A minibinder for UDP-2,3-diacylglucosamine hydrolase

A protein surface that mixes nonpolar side chains, charged groups and exposed backbone poses a problem of compensation: a partner must cover the nonpolar parts while replacing the hydrogen bonds that buried polar groups lose with water. This site on UDP-2,3-diacylglucosamine hydrolase from Xanthomonadales presented such a mixture to a 73-residue minibinder.

Target sequence: MSDLHLEAGRPELTAILQRFLADCPGRVDELFLLGDIFEAWIGDDDDAPWLVPVVDALRRASDAGVRIFFQHGNRDFLLGEAFATRAGMILLPESLALDLGGVATVLCHGDALCTDDVDYQAFRARSRDPAWQAQILAMPLDARRGLARQLRQESMDGQQRRLAEDGVLTDVNEAAVRDCMHDHGAMRLIHGHTHRPAVHGVALDGGSGERVVLADWRSEGEVLEVRSDGSFRRHTLRG

Starting binder sequence: MKDLSDEEAREYIEELISRLVDNQPKTGIITIRLLIRKDGKVYNLSAKKERKAGDSSEEIEKKLLDEMMKQLE

A model of the two together, with the target as the first chain:
């Protein structure tokens, strides 16, 4: 699952996640969180009370034997080891390739594949810089909240303008997708970020691959189940 | 991308492999690929090992880890 965009103002989404996690033990062996789980992560020292039920639900699922993996998105790239340890999850690299259901699969958030969005790629390069992150994390929490609101507003304004001018600038670049899959030896790519849930065929040098795009959470949640036979199914999650 | 020391890289890769191997095929070839940054360089790590009937998860995890660690030298 990805692109939940959890925030204090959307407690219904938090409740959907809590119910899903409570139902995972004995049903789900591995849970991959492919970024933008949080609308704005300001640091592992964030003491906002609305986060407590999220941490508790993740920790309970992990203690019950669910292996939880977290991969950073463009909203929650400051999420670190202190939170991961409290929540009982492991941080993933920016891309991971493994066998999922007998299919060579690469997992990423998907934002790095949007190479046509030059302004976003510049932001991504800055936001993933450890020195820049250290400067942000050294600020007081209130200053970080203010900065997160400002960056969110600038991102929303930029996306609306580009979408009005060229609707494809917010999508992945086809060559970047092929390069990613080729570099990882993958026949399937699973990613989020674009808010364009679909299954696309991908022409690869060695044959035909698939690009599976995760849904963003809106009024309801969604999770993609990958089965042991390599088939996959979307499940709608309701509160 | 966090820049890892030698010790941090080993610990991270070991834990990641340990969490992933249990859901990999019980027999056949296991392949894992990942990108890390260590000592200012980006490494594209790949390890594959054949898992035979009777091989423990611990044995396979060690073989995958040892192969990845050789690529960081």
């Amino acid at each position: 699952m990805s692109d939940l965009h959890l925030e204090a103002g959307r407690p219904e989404l938090t409740a959907i996640l809590q119910r899903f996690l409570a139902d995972c033990p004995g049903r789900v062996d591995e849970l991959f969180l492919l970024g933008d789980i949080f609308e704005a992560w300001i640091g592992d020292d964030d003491d906002a009370p609305w986060l407590v039920p999220v941490v508790d639900a993740l920790r309970r699922a992990s203690d019950a034997g669910v292996r939880i993996f977290f991969q950073h998105g463009n909203r929650d790239f400051l999420l670190g080891e202190a939170f991961a340890t409290r929540a009982g999850m492991i941080l993933l690299p920016e891309s991971l390739a493994l066998d999922l259901g007998g299919v060579a699969t690469v997992l990423c958030h998907g934002d790095a594949l949007c190479t046509d969005d030059v302004d976003y790629q510049a932001f991504r390069a800055r936001s993933r810089d450890p020195a820049w992150q250290a400067q942000i994390l050294a600020m007081p929490l209130d200053a970080r909240r203010g900065l997160a609101r400002q960056l969110r507003q600038e991102s929303m304004d930029g996306q609306q303008r580009r979408l009005a001018e060229d609707g494809v600038l917010t999508d992945v670049n086809e060559a970047a997708v092929r390069d990613c899959m080729h570099d990882h030896g993958a026949m399937r790519l699973i990613h989020g970020h674009t808010h364009r849930p679909a299954v696309h065929g991908v022409a690869l040098d060695g044959g035909s691959g698939e690009r599976v795009v995760l849904a963003d959470w809106r009024s309801e949640g969604e999770v993609l189940e990958v089965r042991s036979d390599g088939s996959f199914r979307r499940h709608t999650l309701r509160g | 991308m966090k820049d890892l020391s030698d010790e941090e890289a080993r610990e991270y890769i070991e834990e990641l492999i340990s969490r992933l191997v249990d859901n990999q095929p019980k027999t056949g070839i296991i392949t894992i690929r990942l990108l890390i940054r260590k000592d200012g360089k980006v490494y594209n790590l790949s390890a594959k090992k054949e898992r035979k009937a009777g091989d423990s998860s611990e044995e396979i995890e060690k073989k995958l880890l040892d192969e990845m660690m050789k690529q960081l030298e």

All structures and outcomes described here were computed predictions, and binding was never measured. Each design was made from, and compared with, the best so far, called the working design.

Design 1. The short version for Leu20Thr/Asn23Gln was far worse predicted binding. In the binder's first helix, Leu20 had rested against target Phe32, Phe69 and Leu96, while Asn23 had hydrogen-bonded to target Glu30. The variant could not be placed reliably. Small, polar threonine probably covered the nonpolar patch poorly, although neither substitution was tested alone. The starting sequence remained the working design.

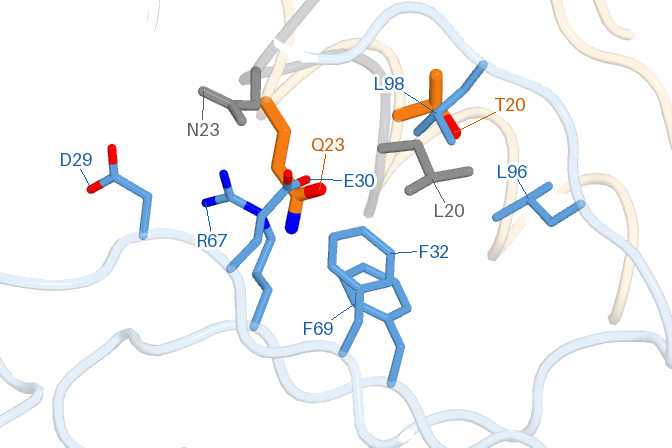
Leu20Thr/Asn23Gln laid onto the earlier pose, with old side chains in gray, new ones in orange, and target residues including Glu30, Phe32, Phe69 and Leu96 in blue. Only one of the repeated predictions is pictured each time, with dashes for its possible hydrogen bonds; the text goes by what most predictions agree on, which may be fewer bonds.

Design 2. The bottom line on Arg19Lys/Ile32Met/Leu34Ala/Asn44Val was much poorer predicted binding. Binder Arg19 had lain against target Phe69 and Ile90, and binder Leu34 against target Pro93; the other two positions had made little or no contact. Shortening leucine to alanine may have removed useful packing, but no dependable complex emerged to show this. The set was discarded.

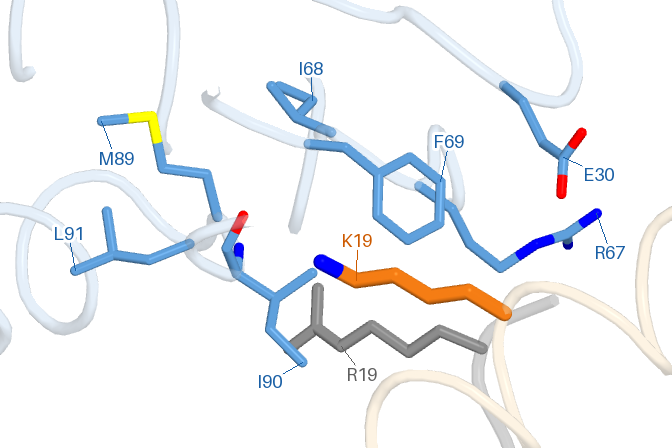
Arg19Lys laid onto the earlier pose, near target Arg67, Phe69 and Ile90.

Design 3. The Leu4Tyr/Asn23Gly/Ile30Gln/Leu35Pro variant, modelled with the target, was seemingly a far stronger binder and became the working design. Binder Pro35 settled against target Pro93, which leucine had only grazed, while binder Tyr4 and Gln30 made marginal contacts. Gly23 gave up the hydrogen bond to target Glu30, but neighbouring binder Asp22 now met target Arg67. Target Asp99 exchanged packing with binder Pro25 for a backbone hydrogen bond with binder Thr31. The gain may have come from this broader readjustment.

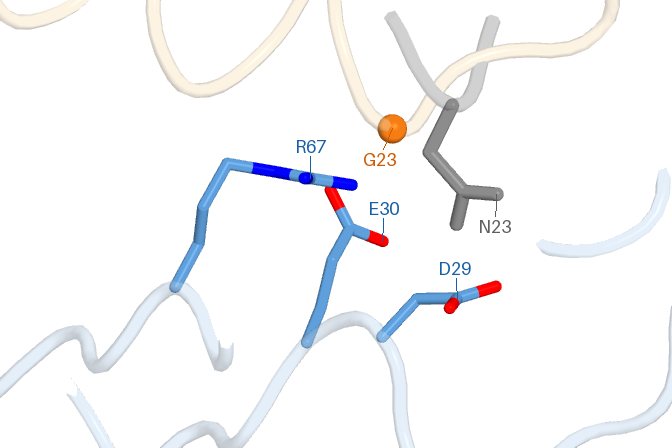
Asn23Gly beside target Asp29, Glu30 and Arg67.

Design 4. The predicted grip of the Asp22Glu/Asn44Lys variant tightened. Binder Glu22, one methylene longer than aspartate, kept its contact with target Arg67 and added a salt bridge to it. On the binder's second strand, Lys44 paired with target Asp183, where asparagine had lacked a steady partner. Either charge pair could have supplied the gain, and both substitutions were kept.

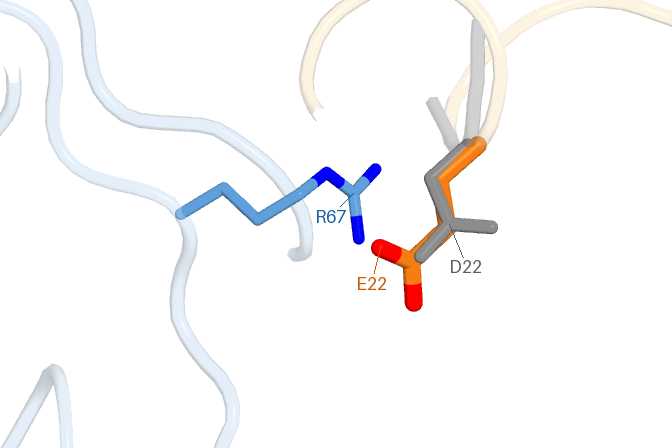
Asp22Glu beside target Arg67.

Design 5. In the case of Glu15Asp/Arg19Gly/Leu20Phe/Glu22Ile, predicted binding suffered severely. These helix positions had together covered target Phe32, Arg67, Phe69, Ile90 and Leu96, and the variant found no trustworthy placement. Glycine removes side-chain packing and tends to destabilize helices, while isoleucine cannot form a salt bridge, so several causes were plausible. None of the substitutions was retained.

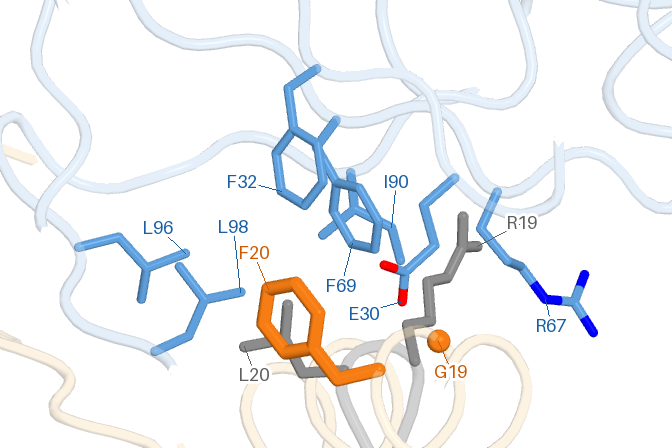
Arg19Gly/Leu20Phe near target Phe32, Arg67, Phe69, Ile90 and Leu96.

Design 6. With Leu20Phe/Glu22Leu, the binder was expected to bind far less avidly, and the pair was dropped. The bound arrangement was again uncertain. Phenylalanine may have fitted poorly among target Phe32, Phe69 and Leu96 despite being nonpolar, and binder Leu22 had no charge to offer target Arg67.

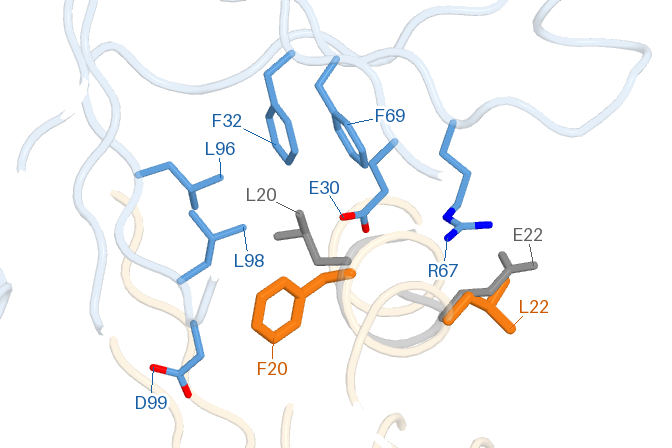
Leu20Phe/Glu22Leu near target Phe32, Arg67, Phe69 and Leu96.

Design 7. In short, Ile13Leu/Glu15Lys/Ile29Thr gave better predicted binding and was carried forward. Binder Lys15 still touched target Ile90 and now formed a salt bridge with target Glu81, making the charge reversal a plausible contributor. Binder Leu13 and Thr29 had no lasting target contact. Elsewhere, binder Leu34 gained packing against target Leu96, while binder Tyr12 and Leu20 lost contact with target Ile90 and Phe32, respectively.

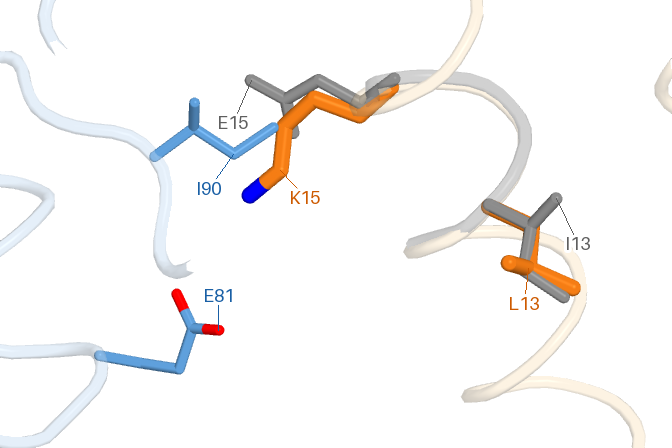
Ile13Leu/Glu15Lys with target Glu81 and Ile90.

Design 8. The upshot of Asp6Lys/Arg19Lys was improved predicted binding, and both entered the working design. Like arginine, binder Lys19 made a backbone hydrogen bond with target Arg67 and lay against target Arg67, Phe69 and Ile90. Binder Lys6 had no steady partner, and binder Lys15 slipped off target Ile90, so the contacts did not explain the gain. The result suggested that Arg19Lys had not been the main liability in design 2.

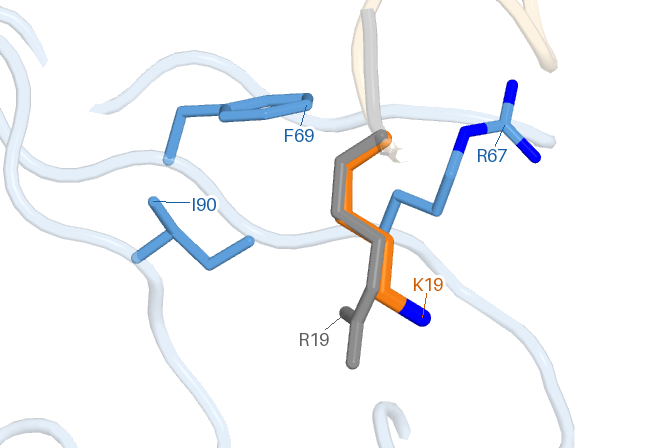
Arg19Lys beside target Arg67, Phe69 and Ile90.

Design 9. The Ile32Gln/Arg33Glu variant, as modelled, was seemingly a much weaker binder and was set aside. In the binder's first strand, Arg33 had paired backbone to backbone with target Ala97 and leaned on target Ala97 and His184, while Ile32 had brushed target Leu96 and Ala97. No reliable complex was obtained. Glutamate may have been unwelcome near target Asp183, or losing isoleucine may have unsettled the strand.

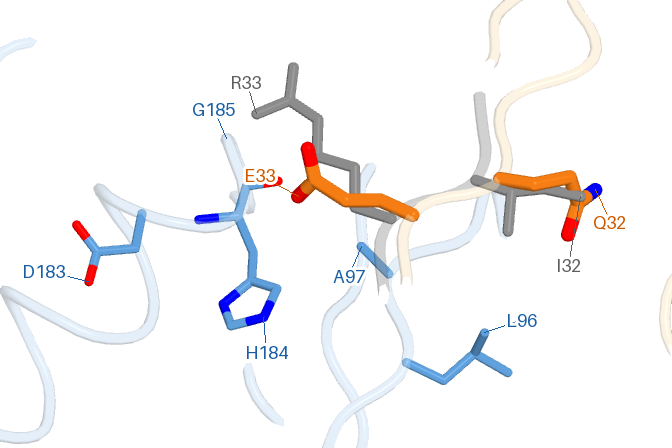
Ile32Gln/Arg33Glu near target Leu96, Ala97, Asp183 and His184.

Design 10. The computed grip of the Lys19Leu/Glu22Asn/Ile32Lys/Pro35Gly variant loosened greatly, leaving the working design unchanged. Its position on the target was unresolved. Neutral Asn22 could not preserve the salt bridge to target Arg67, and Gly35 lacked the ring that had met target Pro93 and Ser95. Either loss may have mattered, as may the other two substitutions.

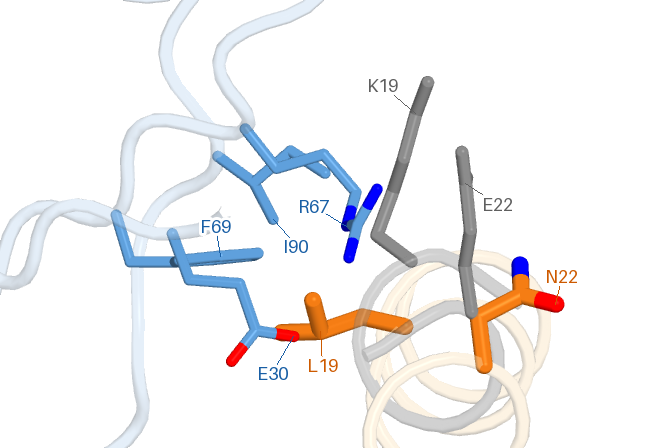
Lys19Leu/Glu22Asn near target Glu30, Arg67, Phe69 and Ile90.

Design 11. As for Leu20Ile/Thr31Ser/Arg33Asn/Pro35Leu, predicted binding suffered heavily, and the set was rejected. No convincing placement remained. Branching close to the backbone may have kept binder Ile20 from matching leucine's fit against target Phe32, Phe69 and Leu96, while the short Asn33 offered less surface to target His184. These effects could not be separated.

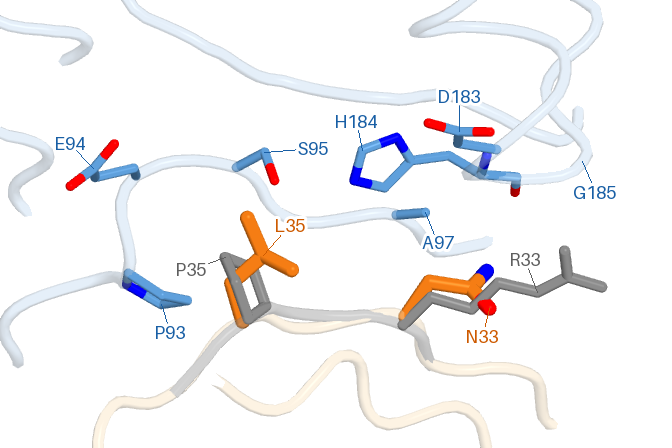
Arg33Asn/Pro35Leu laid onto the earlier pose, near target Pro93, Ser95, Ala97 and His184.

Design 12. With Met1Lys/Thr31Leu/Pro35Leu, the binder was predicted to bind much less avidly, and nothing was kept. Binder Met1 had rested on target Glu94 and shared a backbone hydrogen bond with target Arg128. Lys1 instead hydrogen-bonded to target His72 and brought its positive charge close to that arginine, probably at a cost. Binder Leu35 only skimmed target Pro93 and Ser95, Leu31 remained peripheral, and binder Arg33 lost its packing against target Ala97.

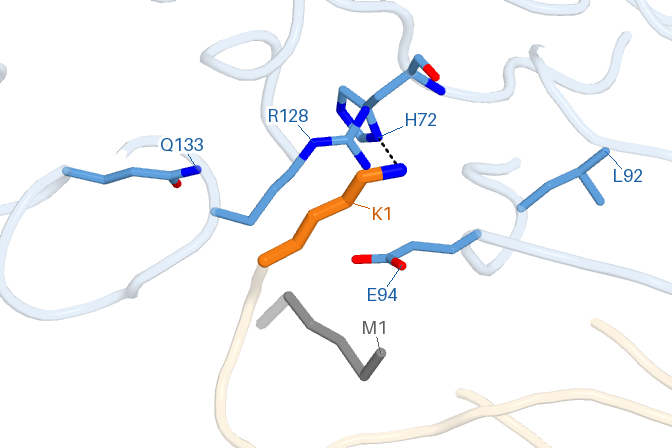
Met1Lys near target His72, Glu94 and Arg128.

Design 13. The short version for Thr31Ser/Pro35Glu was worse predicted binding, so the working design stood. Binder Ser31 touched the target as lightly as threonine had, but Glu35 lost proline's close fit against target Pro93 and Ser95. Together with the leucine and glycine variants, this suggested a preference for proline's compact, rigid ring.

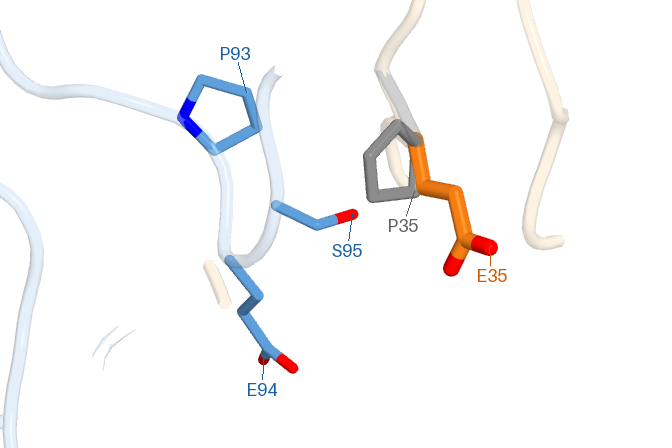
Pro35Glu beside target Pro93, Glu94 and Ser95.

Design 14. The Met1Tyr/Glu22Trp variant, modelled in the complex, was seemingly a weaker binder and was not adopted. Binder Tyr1 preserved methionine's contacts. Trp22 still lay against target Arg67 but without the salt bridge, and binder Gln24 lost its hydrogen bond to the backbone of target Asp99. Aromatic bulk apparently did not compensate for these polar interactions.

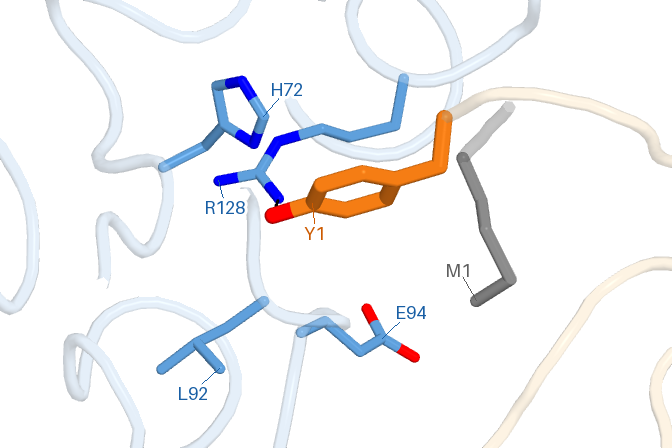
Met1Tyr near target His72, Leu92, Glu94 and Arg128.

Design 15. The predicted grip of the Gln24Asn/Thr29Tyr/Ile32Trp/Arg33Gln variant loosened sharply, and it was discarded. The shorter binder Asn24 no longer reached the backbone of target Asp99, and binder Glu22 lost its salt bridge to target Arg67. Binder Gln33 retained arginine's contacts, while both new aromatic rings made only glancing ones. The lost polar links offered a likely, though unproven, explanation.

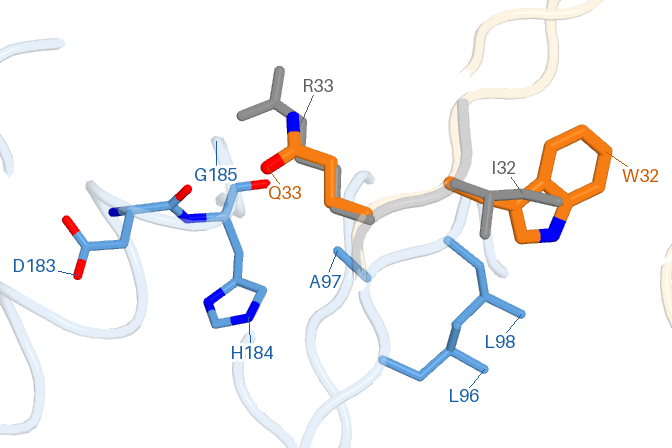
Ile32Trp/Arg33Gln near target Leu96, Ala97, Leu98 and His184.

Design 16. On the matter of Asp3Leu/Tyr4Leu/Lys44Arg, predicted binding suffered, and the working design was retained. Binder Arg44, although still positive, lost the salt bridge to target Asp183, and binder Met1 disengaged from target Glu94 and Arg128. Binder Leu4 stayed clear of the interface. New packing, of binder Leu3 against target Pro130 and of binder Lys15 and Leu16 against target Ile90, apparently did not offset the losses.

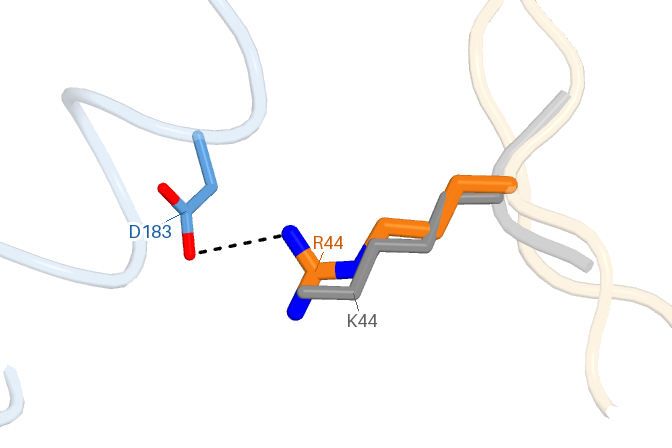
Lys44Arg with target Asp183.

The best design overall was design 8, which combined its own substitutions with those of designs 3, 4 and 7. It had a confidently modelled interface and was predicted to bind far better than the starting binder.

Final sequence: MKDYSKEEAREYLEKLISKLVEGQPKTGTQTIRLPIRKDGKVYKLSAKKERKAGDSSEEIEKKLLDEMMKQLE

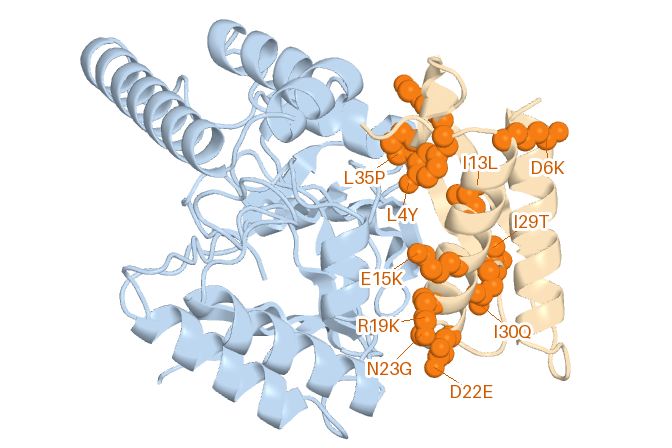
The final complex, with the target in pale blue, the binder in pale orange, and side chains that differ from the start as orange spheres.

The predictions favored a nonpolar centre bordered by complementary charges. On the binder's helix, Leu16, Leu20 and the long side chain of Lys19 together covered target Phe32, Phe69, Ile90 and Leu96. On its first strand, Arg33 paired with the backbone of target Ala97, while nonpolar Leu34 and rigid Pro35 covered target Pro93. At the border, the favored charges were binder Lys15 for target Glu81, binder Glu22 for target Arg67, and binder Lys44 for target Asp183. Binder Met1, Tyr12 and Gln24 added hydrogen bonds to the target backbone.

The predictions disfavored designs that replaced binder Leu20, Ile32 or Pro35, removed the charge of Glu22, shortened Gln24, or placed lysine at position 1, glutamate at 33 or arginine at 44. Because substitutions always came in groups, each of these preferences remained an inference.